User: The target is a sialate O-acetylesterase domain-containing protein: MAGFLWWQGDKDRYNAAHSAMYGKNLVQLFKALRKEFNAPKAKMVVATLGQTDKDEATGNEKMIIDGMFAFGKAYPGEAAVVYTHPLSMGSSSNAHYGGNAKTYMNVGLGMGAAMVELLKGAK

The starting antibody Fv, with heavy (HC) and light (LC) chains each numbered sequentially, is: VH: QVQLQQSGPRLVRPSQTLSLTCAISGDSVSTYGVLWNWIRQSPSRGLEWLGYTGYLGDWRNDYAVSVKSRITVNPDTSRNQFTLQLNSVTPEDTALYYCAYRFFSLPTQYWGQGTLVTVSS VL: QSALTQPASVSGSPGQSITISCTGTSSIKLSRKGVSWYQQHPDKAPKVLLYYDDVRFSGVSSRFSGSKSGNTASLTISGLQAEDQADYHCSSESSDLRTVFGGGTKLTVL

Here is the predicted structure of the unmutated complex.
Amino acid sequence: MAGFLWWQGDKDRYNAAHSAMYGKNLVQLFKALRKEFNAPKAKMVVATLGQTDKDEATGNEKMIIDGMFAFGKAYPGEAAVVYTHPLSMGSSSNAHYGGNAKTYMNVGLGMGAAMVELLKGAK
Amino acid sequence: QVQLQQSGPRLVRPSQTLSLTCAISGDSVSTYGVLWNWIRQSPSRGLEWLGYTGYLGDWRNDYAVSVKSRITVNPDTSRNQFTLQLNSVTPEDTALYYCAYRFFSLPTQYWGQGTLVTVSS
Amino acid sequence: QSALTQPASVSGSPGQSITISCTGTSSIKLSRKGVSWYQQHPDKAPKVLLYYDDVRFSGVSSRFSGSKSGNTASLTISGLQAEDQADYHCSSESSDLRTVFGGGTKLTVL
Repeated sequence: MAGFLWWQGDKDRYNAAHSAMYGKNLVQLFKALRKEFNAPKAKMVVATLGQTDKDEATGNEKMIIDGMFAFGKAYPGEAAVVYTHPLSMGSSSNAHYGGNAKTYMNVGLGMGAAMVELLKGAK
Repeated sequence: QVQLQQSGPRLVRPSQTLSLTCAISGDSVSTYGVLWNWIRQSPSRGLEWLGYTGYLGDWRNDYAVSVKSRITVNPDTSRNQFTLQLNSVTPEDTALYYCAYRFFSLPTQYWGQGTLVTVSS
Repeated sequence: QSALTQPASVSGSPGQSITISCTGTSSIKLSRKGVSWYQQHPDKAPKVLLYYDDVRFSGVSSRFSGSKSGNTASLTISGLQAEDQADYHCSSESSDLRTVFGGGTKLTVL
């Protein structure tokens, strides 16, 4: 098992408690995945929500993206965060970016490329 | 890994166009998520980002406001390289020019060897 | 003139800690999670130390650390070594992937 890809958090933005705990929950998830798959060296890539502008975010969306960044900081060389706002087209993630398949493909390709770089040791 | 090799003239006259080329090995200029940047360095201004071209599902270009009216950065997929063209140069464009690789929101990881360009009559 | 302000020079002795600041202006504010730090030895291209304000790049010593408060970011080098003598550059990357650099700081190890 080489690694885990994670692009989730849209539902959490509707719950202040889930949003506040998001970063800590990612740490627990990563530890649990490594243990469950017997993969103590597996890497993790977390993609941010495409509608979230890191400079403009407020409230629950800010807590989630900050939790993602805090997770990446806690695991240098082991985890990476991909900021996907520049890749996003159409509307928000809960409206599926207006049905824009390019956004989903672009985010998926971005996470995959980030995982390759993380596995090479060239963050 | 990725290596960037620069070429181009080292002396350019005022009002002419500065043209530099950056050849890529170990990756493709069209690789998804990579921004192919030009950055210059001078003693008086330090490092200065000029702009990029990159494929992010479509080709995207962006340029620094200070040079936006004079700059073009283009990919060349057939030769696996990218270029800088800076029009109407003045002696203030004298600098060490770097091409550089940046993946998405991550920092600028791979740099070319640098090309010192002097703009003088 | 550079968009971000850094001190022109700093110095320290082996074993000490030093801090290099990077300050935005009223019109050019540091981007959230957008500050990177680069080390540059003479005649070499810059090398990444930190990104996302305070995340160490792969292979970078834990002697290098970053912080940001308000419109000022800081690079701290602890346990200073002779090899740390170099130029240090900060950058800020906006949400739209534009980049601005600081003017650079020459670190001398005495």

Reply: All structures and effects discussed here come from computational prediction, not from measurement.

User: What does tyrosine in place of HC Arg60, in CDR-H2, do?

Reply: The starting design has no reliable placement on the target, so its contacts are unknown. This variant ranks worse, and its placement is uncertain too.

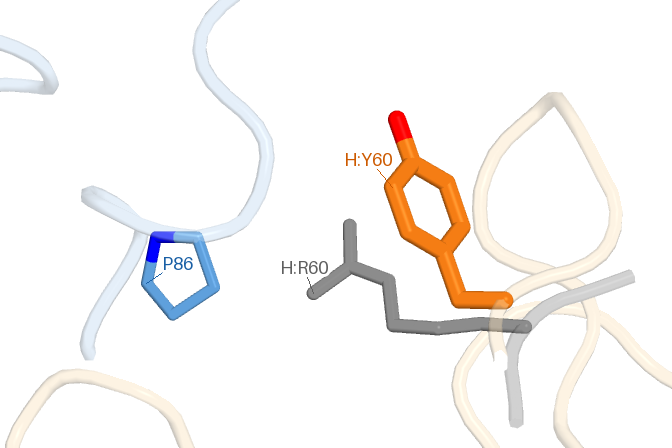
Tyrosine (orange) in place of HC Arg60 (gray), with target Pro86 (blue). Throughout, dashed lines are the polar contacts of just the one model drawn; the text follows the consensus of the predictions, so the two can differ.

User: What about leucine in place of HC Phe103 in CDR-H3, with tyrosine in place of LC Ser31 in CDR-L1?

Reply: The pair is expected to hurt, though no dependable contacts explain why.

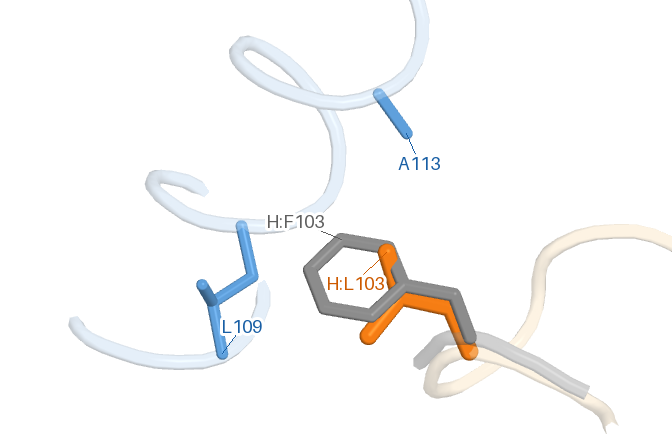
Leucine in place of HC Phe103, with target Leu109 and Ala113.

User: And serine in place of HC Arg60, with tryptophan in place of LC Glu93 in CDR-L3?

Reply: That ranks below the start, again without a settled pose.

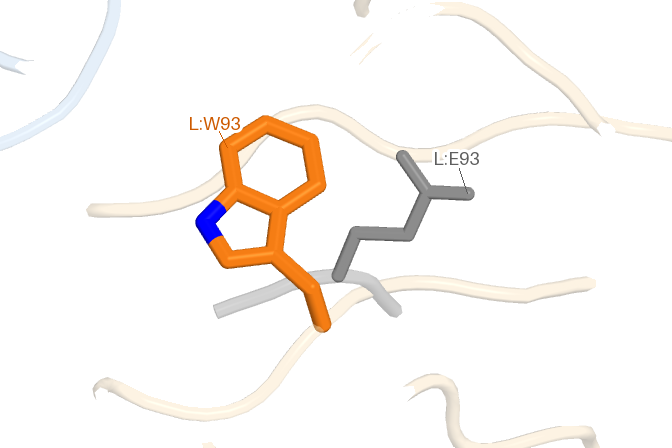
Tryptophan in place of LC Glu93.

User: Suppose arginine goes in place of both LC Asp54, in CDR-L2, and LC Ser95, in CDR-L3?

Reply: Together they are predicted to diminish binding. Both make the Fv more positive, but the structure is too uncertain to blame charge.

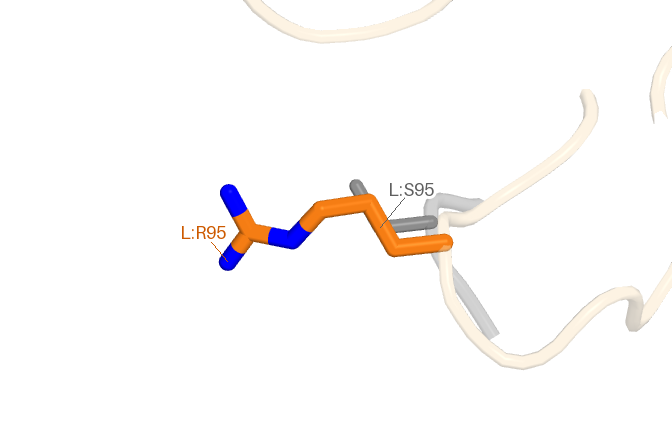
Arginine in place of LC Ser95.

User: How about phenylalanine in place of HC Tyr32 in CDR-H1, glycine in place of LC Asp54, and aspartate in place of LC Ser94 in CDR-L3?

Reply: The trio is predicted to be harmful. Its pose is unresolved, and the three effects cannot be separated.

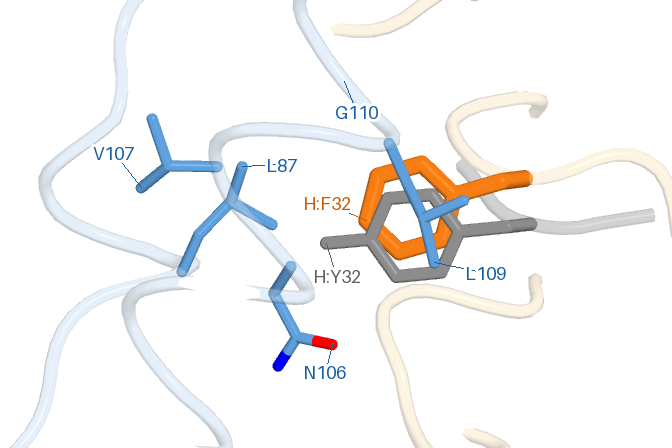
Phenylalanine in place of HC Tyr32, with target Leu87, Asn106 and Leu109.

User: Glutamine in place of HC Arg60, plus asparagine in place of LC Ser95?

Reply: With these two amides the Fv ranks worse and still lacks a clear position.

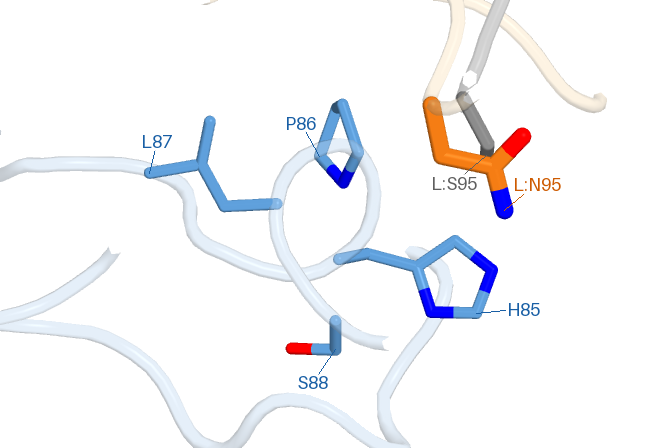
Asparagine in place of LC Ser95, with target His85 through Ser88.

User: What does glycine in place of LC Leu97, in CDR-L3, do alone?

Reply: It is expected to hurt. Glycine can loosen a loop, but no trustworthy pose supports that explanation.

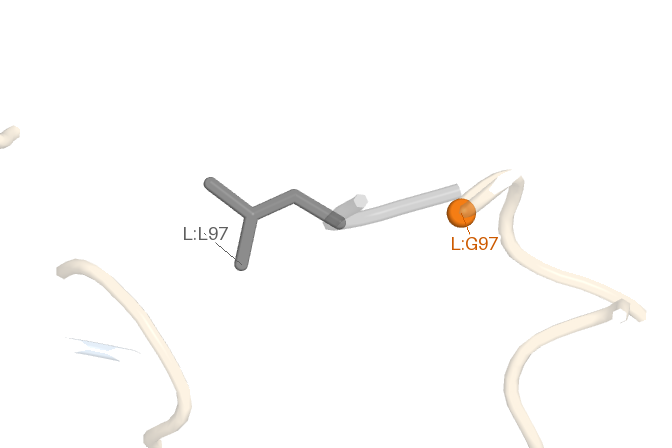
Glycine in place of LC Leu97.

User: And methionine in place of HC Phe103, valine in place of LC Arg32 in CDR-L1, and lysine in place of LC Asp54?

Reply: The combination ranks worse, with no reliable interface to interpret.

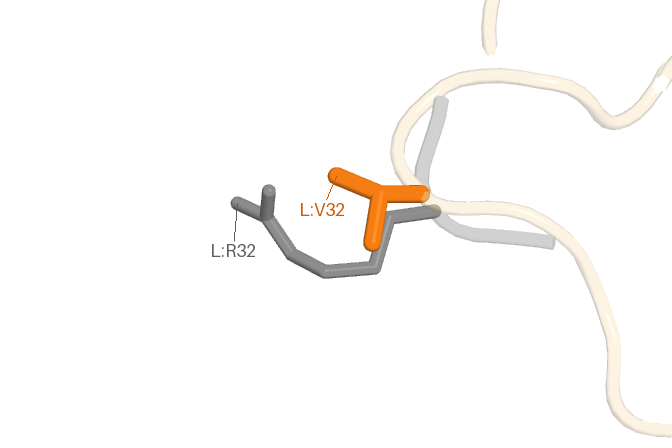
Valine in place of LC Arg32.

User: What about glutamate in place of HC Gly57 in CDR-H2, with aspartate in place of LC Arg32?

Reply: This acidic pair is predicted to be harmful and leaves the pose in doubt. The starting design remains the current lead.

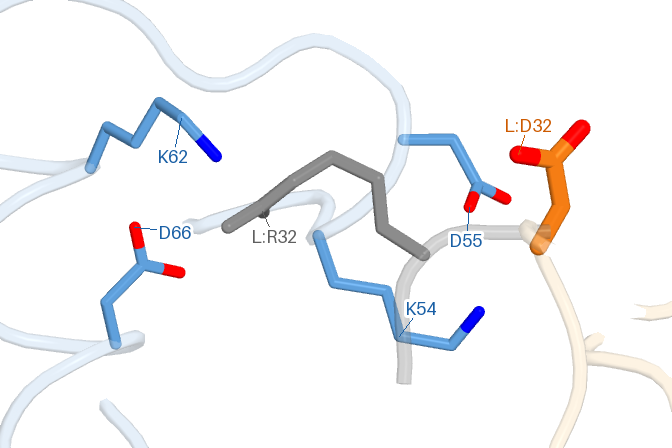
Aspartate in place of LC Arg32, with target Lys54, Asp55 and Lys62.

User: Phenylalanine in place of HC Tyr32, with threonine in place of HC Ser105 in CDR-H3?

Reply: This variant ranks better and becomes the current lead, now with a well-defined pose. HC Phe32 rests against target Leu87, Asn106, Leu109 and Gly110, while HC Thr105 meets target Tyr83. Dropping tyrosine's hydroxyl plausibly suits the largely nonpolar patch around the ring. However, HC Phe32 also appears in a losing trio, and neither mutation is tested alone, so the credit belongs to the pair.

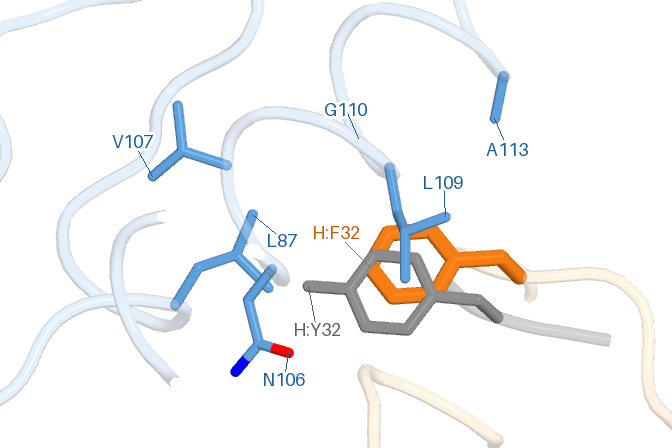
Phenylalanine in place of HC Tyr32, with target Leu87, Asn106, Leu109 and Gly110.

User: How does asparagine in place of LC Leu97 fare?

Reply: The leucine lies against target Pro86. Replacing it is predicted to diminish binding, and the pose becomes uncertain. This lead may rely on that nonpolar contact, which a small amide would reproduce poorly.

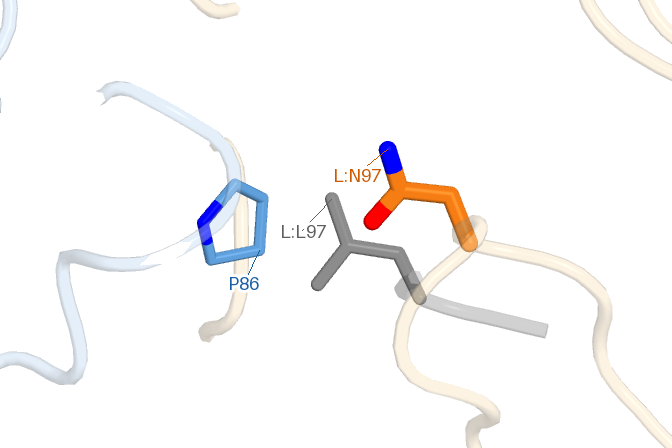
Asparagine in place of LC Leu97, with target Pro86.

User: And lysine in place of HC Arg60, with leucine in place of LC Ser95?

Reply: The arginine hydrogen-bonds to the backbone of target Pro86, and the serine to target Asp53, Asp55 and Tyr83. The variant ranks far worse and loses its defined placement. Leucine cannot make the hydroxyl's bonds, and lysine has less reach than arginine, so either mutation or both could be responsible.

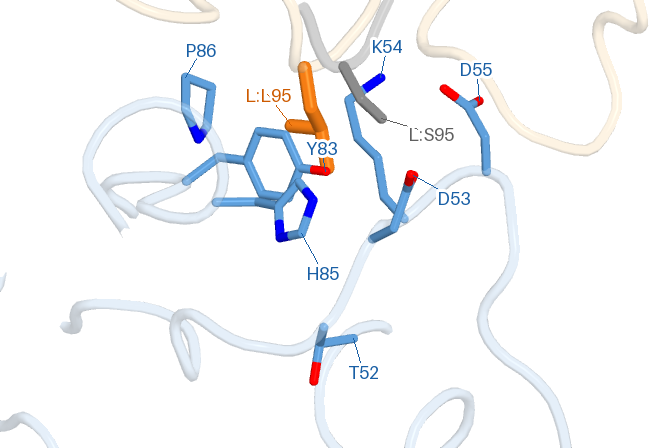
Leucine in place of LC Ser95, overlaid on the earlier pose with target Asp53, Asp55 and Tyr83.

User: What about tyrosine in place of HC Phe104 in CDR-H3, with methionine in place of LC Gly34 in CDR-L1?

Reply: The phenylalanine contacts target Val82, Tyr83 and Leu87, while the glycine only grazes target Lys54. The pair is predicted to boost binding and is carried forward. HC Tyr104 gives up target Val82 but hydrogen-bonds to the backbone of target Tyr83, and LC Met34 reaches target Phe69. Either the new bond or the added nonpolar contact could explain the gain.

Neighbouring contacts shift too. LC Ser31 loses its hydrogen bonds to target Lys54 and Asp55, LC Arg32 trades a bond to target Lys54 for bonds to the backbone of target Asp55 and Ala57, and LC Lys33 gains a salt bridge with target Asp55.

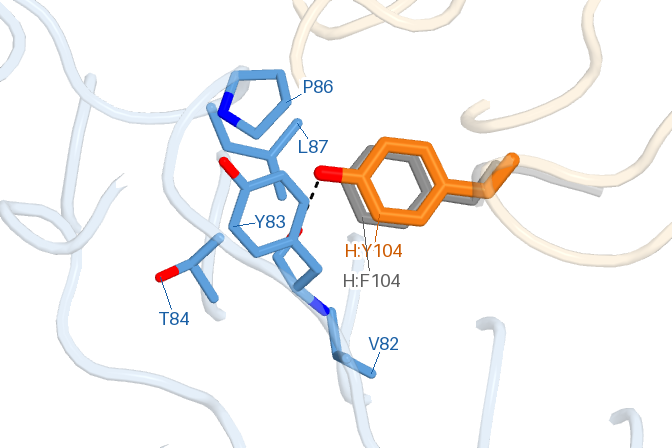
Tyrosine in place of HC Phe104, with target Val82, Tyr83 and Leu87.

User: Threonine in place of LC Ser95, together with glycine in place of LC Leu97?

Reply: In the current lead, the serine hydrogen-bonds to target Asp53 and Asp55 and sits against target Tyr83, while the leucine touches target Pro86. These mutations are expected to hurt badly, and no dependable pose remains. Threonine keeps a hydroxyl, but its extra methyl may crowd the site, and glycine removes the leucine side chain entirely. Their shares of the loss are unknown.

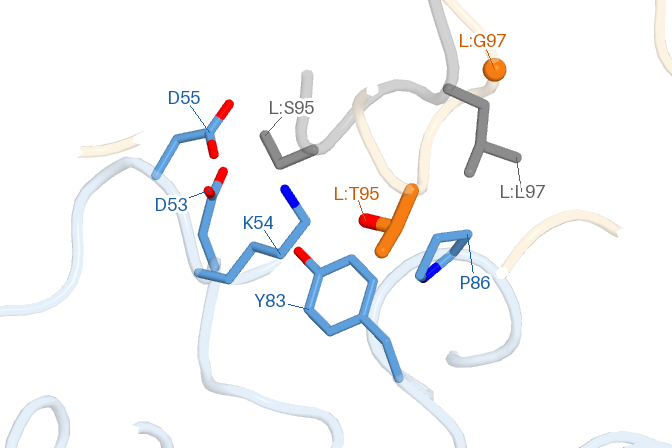
Threonine in place of LC Ser95 and glycine in place of LC Leu97, overlaid on the earlier pose with target Asp53, Asp55 and Pro86.

User: What does glutamate in place of HC Phe103 do?

Reply: The ring leans on a target helix at Ala113 and Glu117. The mutation is predicted to be helpful and joins the current lead. Yet the glutamate makes no lasting target contact. HC Thr105 also loses target Tyr83, LC Tyr52 loses its packing against target Lys73, and LC Arg32 loses its bond to the backbone of target Asp55. The contacts do not explain this gain.

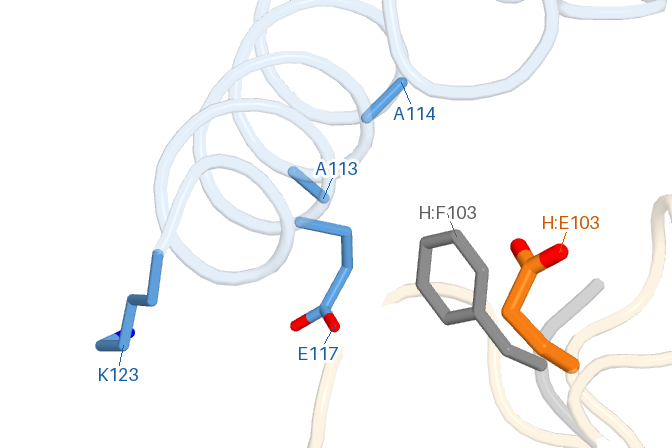
Glutamate in place of HC Phe103, with target Ala113, Glu117 and Lys123.

User: And glutamate in place of HC Asp58 in CDR-H2, with threonine in place of LC Ser94?

Reply: The aspartate just brushes target Lys102, as the serine does target Lys54 and Asp55. This variant ranks better, so both mutations stay. Their contacts remain faint, with HC Glu58 now also skimming target Met89. The longer acid might approach the target lysine more easily, but the contacts offer no clear cause.

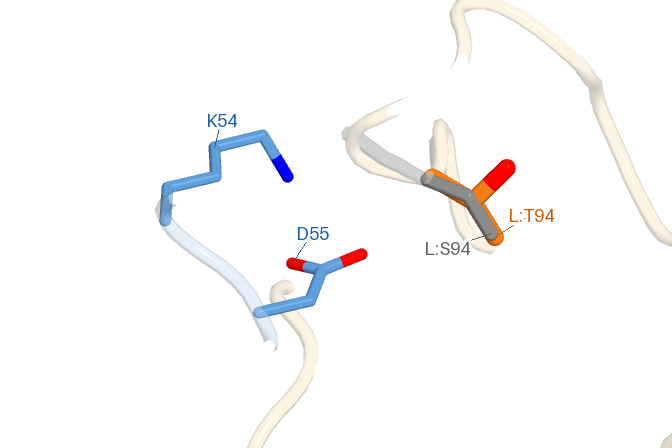
Threonine in place of LC Ser94, with target Lys54 and Asp55.

User: What about phenylalanine in place of both HC Glu103 and HC Tyr104, with asparagine in place of LC Leu97?

Reply: The glutamate has no stable partner. The tyrosine bonds to the backbone of target Tyr83 and contacts target Pro86 and Leu87, and the leucine also meets that proline. The combination is expected to help and becomes the current lead.

HC Phe103 now covers target Ala113, Ala114 and Glu117, and HC Phe104 nestles against target Val82, Leu87 and Gly110. HC Thr105 and LC Tyr52 regain their lost packing, while LC Asn97 hardly reaches target Pro86. Broader nonpolar contact may outweigh what is given up. Still, two of these choices, HC Phe103 and LC Asn97, rank worse in earlier single comparisons, so their effects may depend on the surrounding sequence.

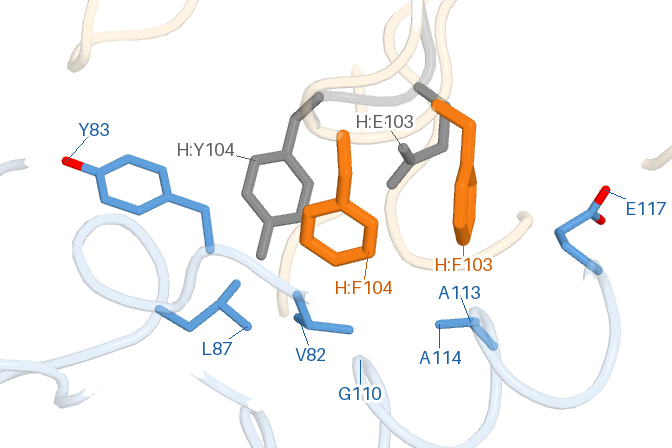
Phenylalanine in place of HC Glu103 and HC Tyr104, with target Val82, Leu87, Ala113 and Glu117.

User: Which design is best overall?

Reply: That latest variant, which ranks far better than the start and has a confidently predicted interface: VH: QVQLQQSGPRLVRPSQTLSLTCAISGDSVSTFGVLWNWIRQSPSRGLEWLGYTGYLGEWRNDYAVSVKSRITVNPDTSRNQFTLQLNSVTPEDTALYYCAYRFFTLPTQYWGQGTLVTVSS VL: QSALTQPASVSGSPGQSITISCTGTSSIKLSRKMVSWYQQHPDKAPKVLLYYDDVRFSGVSSRFSGSKSGNTASLTISGLQAEDQADYHCSSETSDNRTVFGGGTKLTVL

It differs from the start by HC Phe32, Glu58 and Thr105, and LC Met34, Thr94 and Asn97.

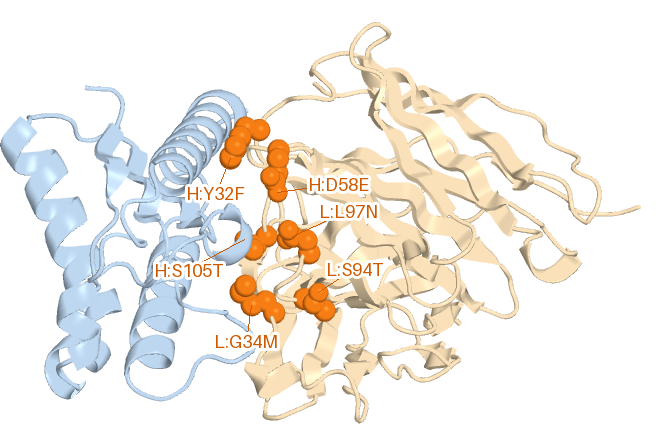
The whole complex, with the target pale blue, the binder pale orange and side chains that differ from the start as orange spheres.

User: What does this target want from a binder?

Reply: The predictions favor nonpolar rings at HC 32 and 104, around target Leu87 and Gly110, with threonine at HC 105 against target Tyr83 and methionine at LC 34 against target Phe69. These preferences come from combined mutations. HC 103 and LC 97 look more dependent on context.

Among polar contacts, they favor a small hydroxyl at LC 95 for target Asp53 and Asp55, and arginine at HC 60 for the backbone of target Pro86. The best model also has salt bridges from HC Glu58 to target Lys102, LC Lys33 to target Asp55, and LC Asp54 to target Lys73.

They disfavor glycine at LC 97 and replacing HC Arg60, LC Ser95 or LC Asp54. Every such variant ranks worse, although most carry other mutations too.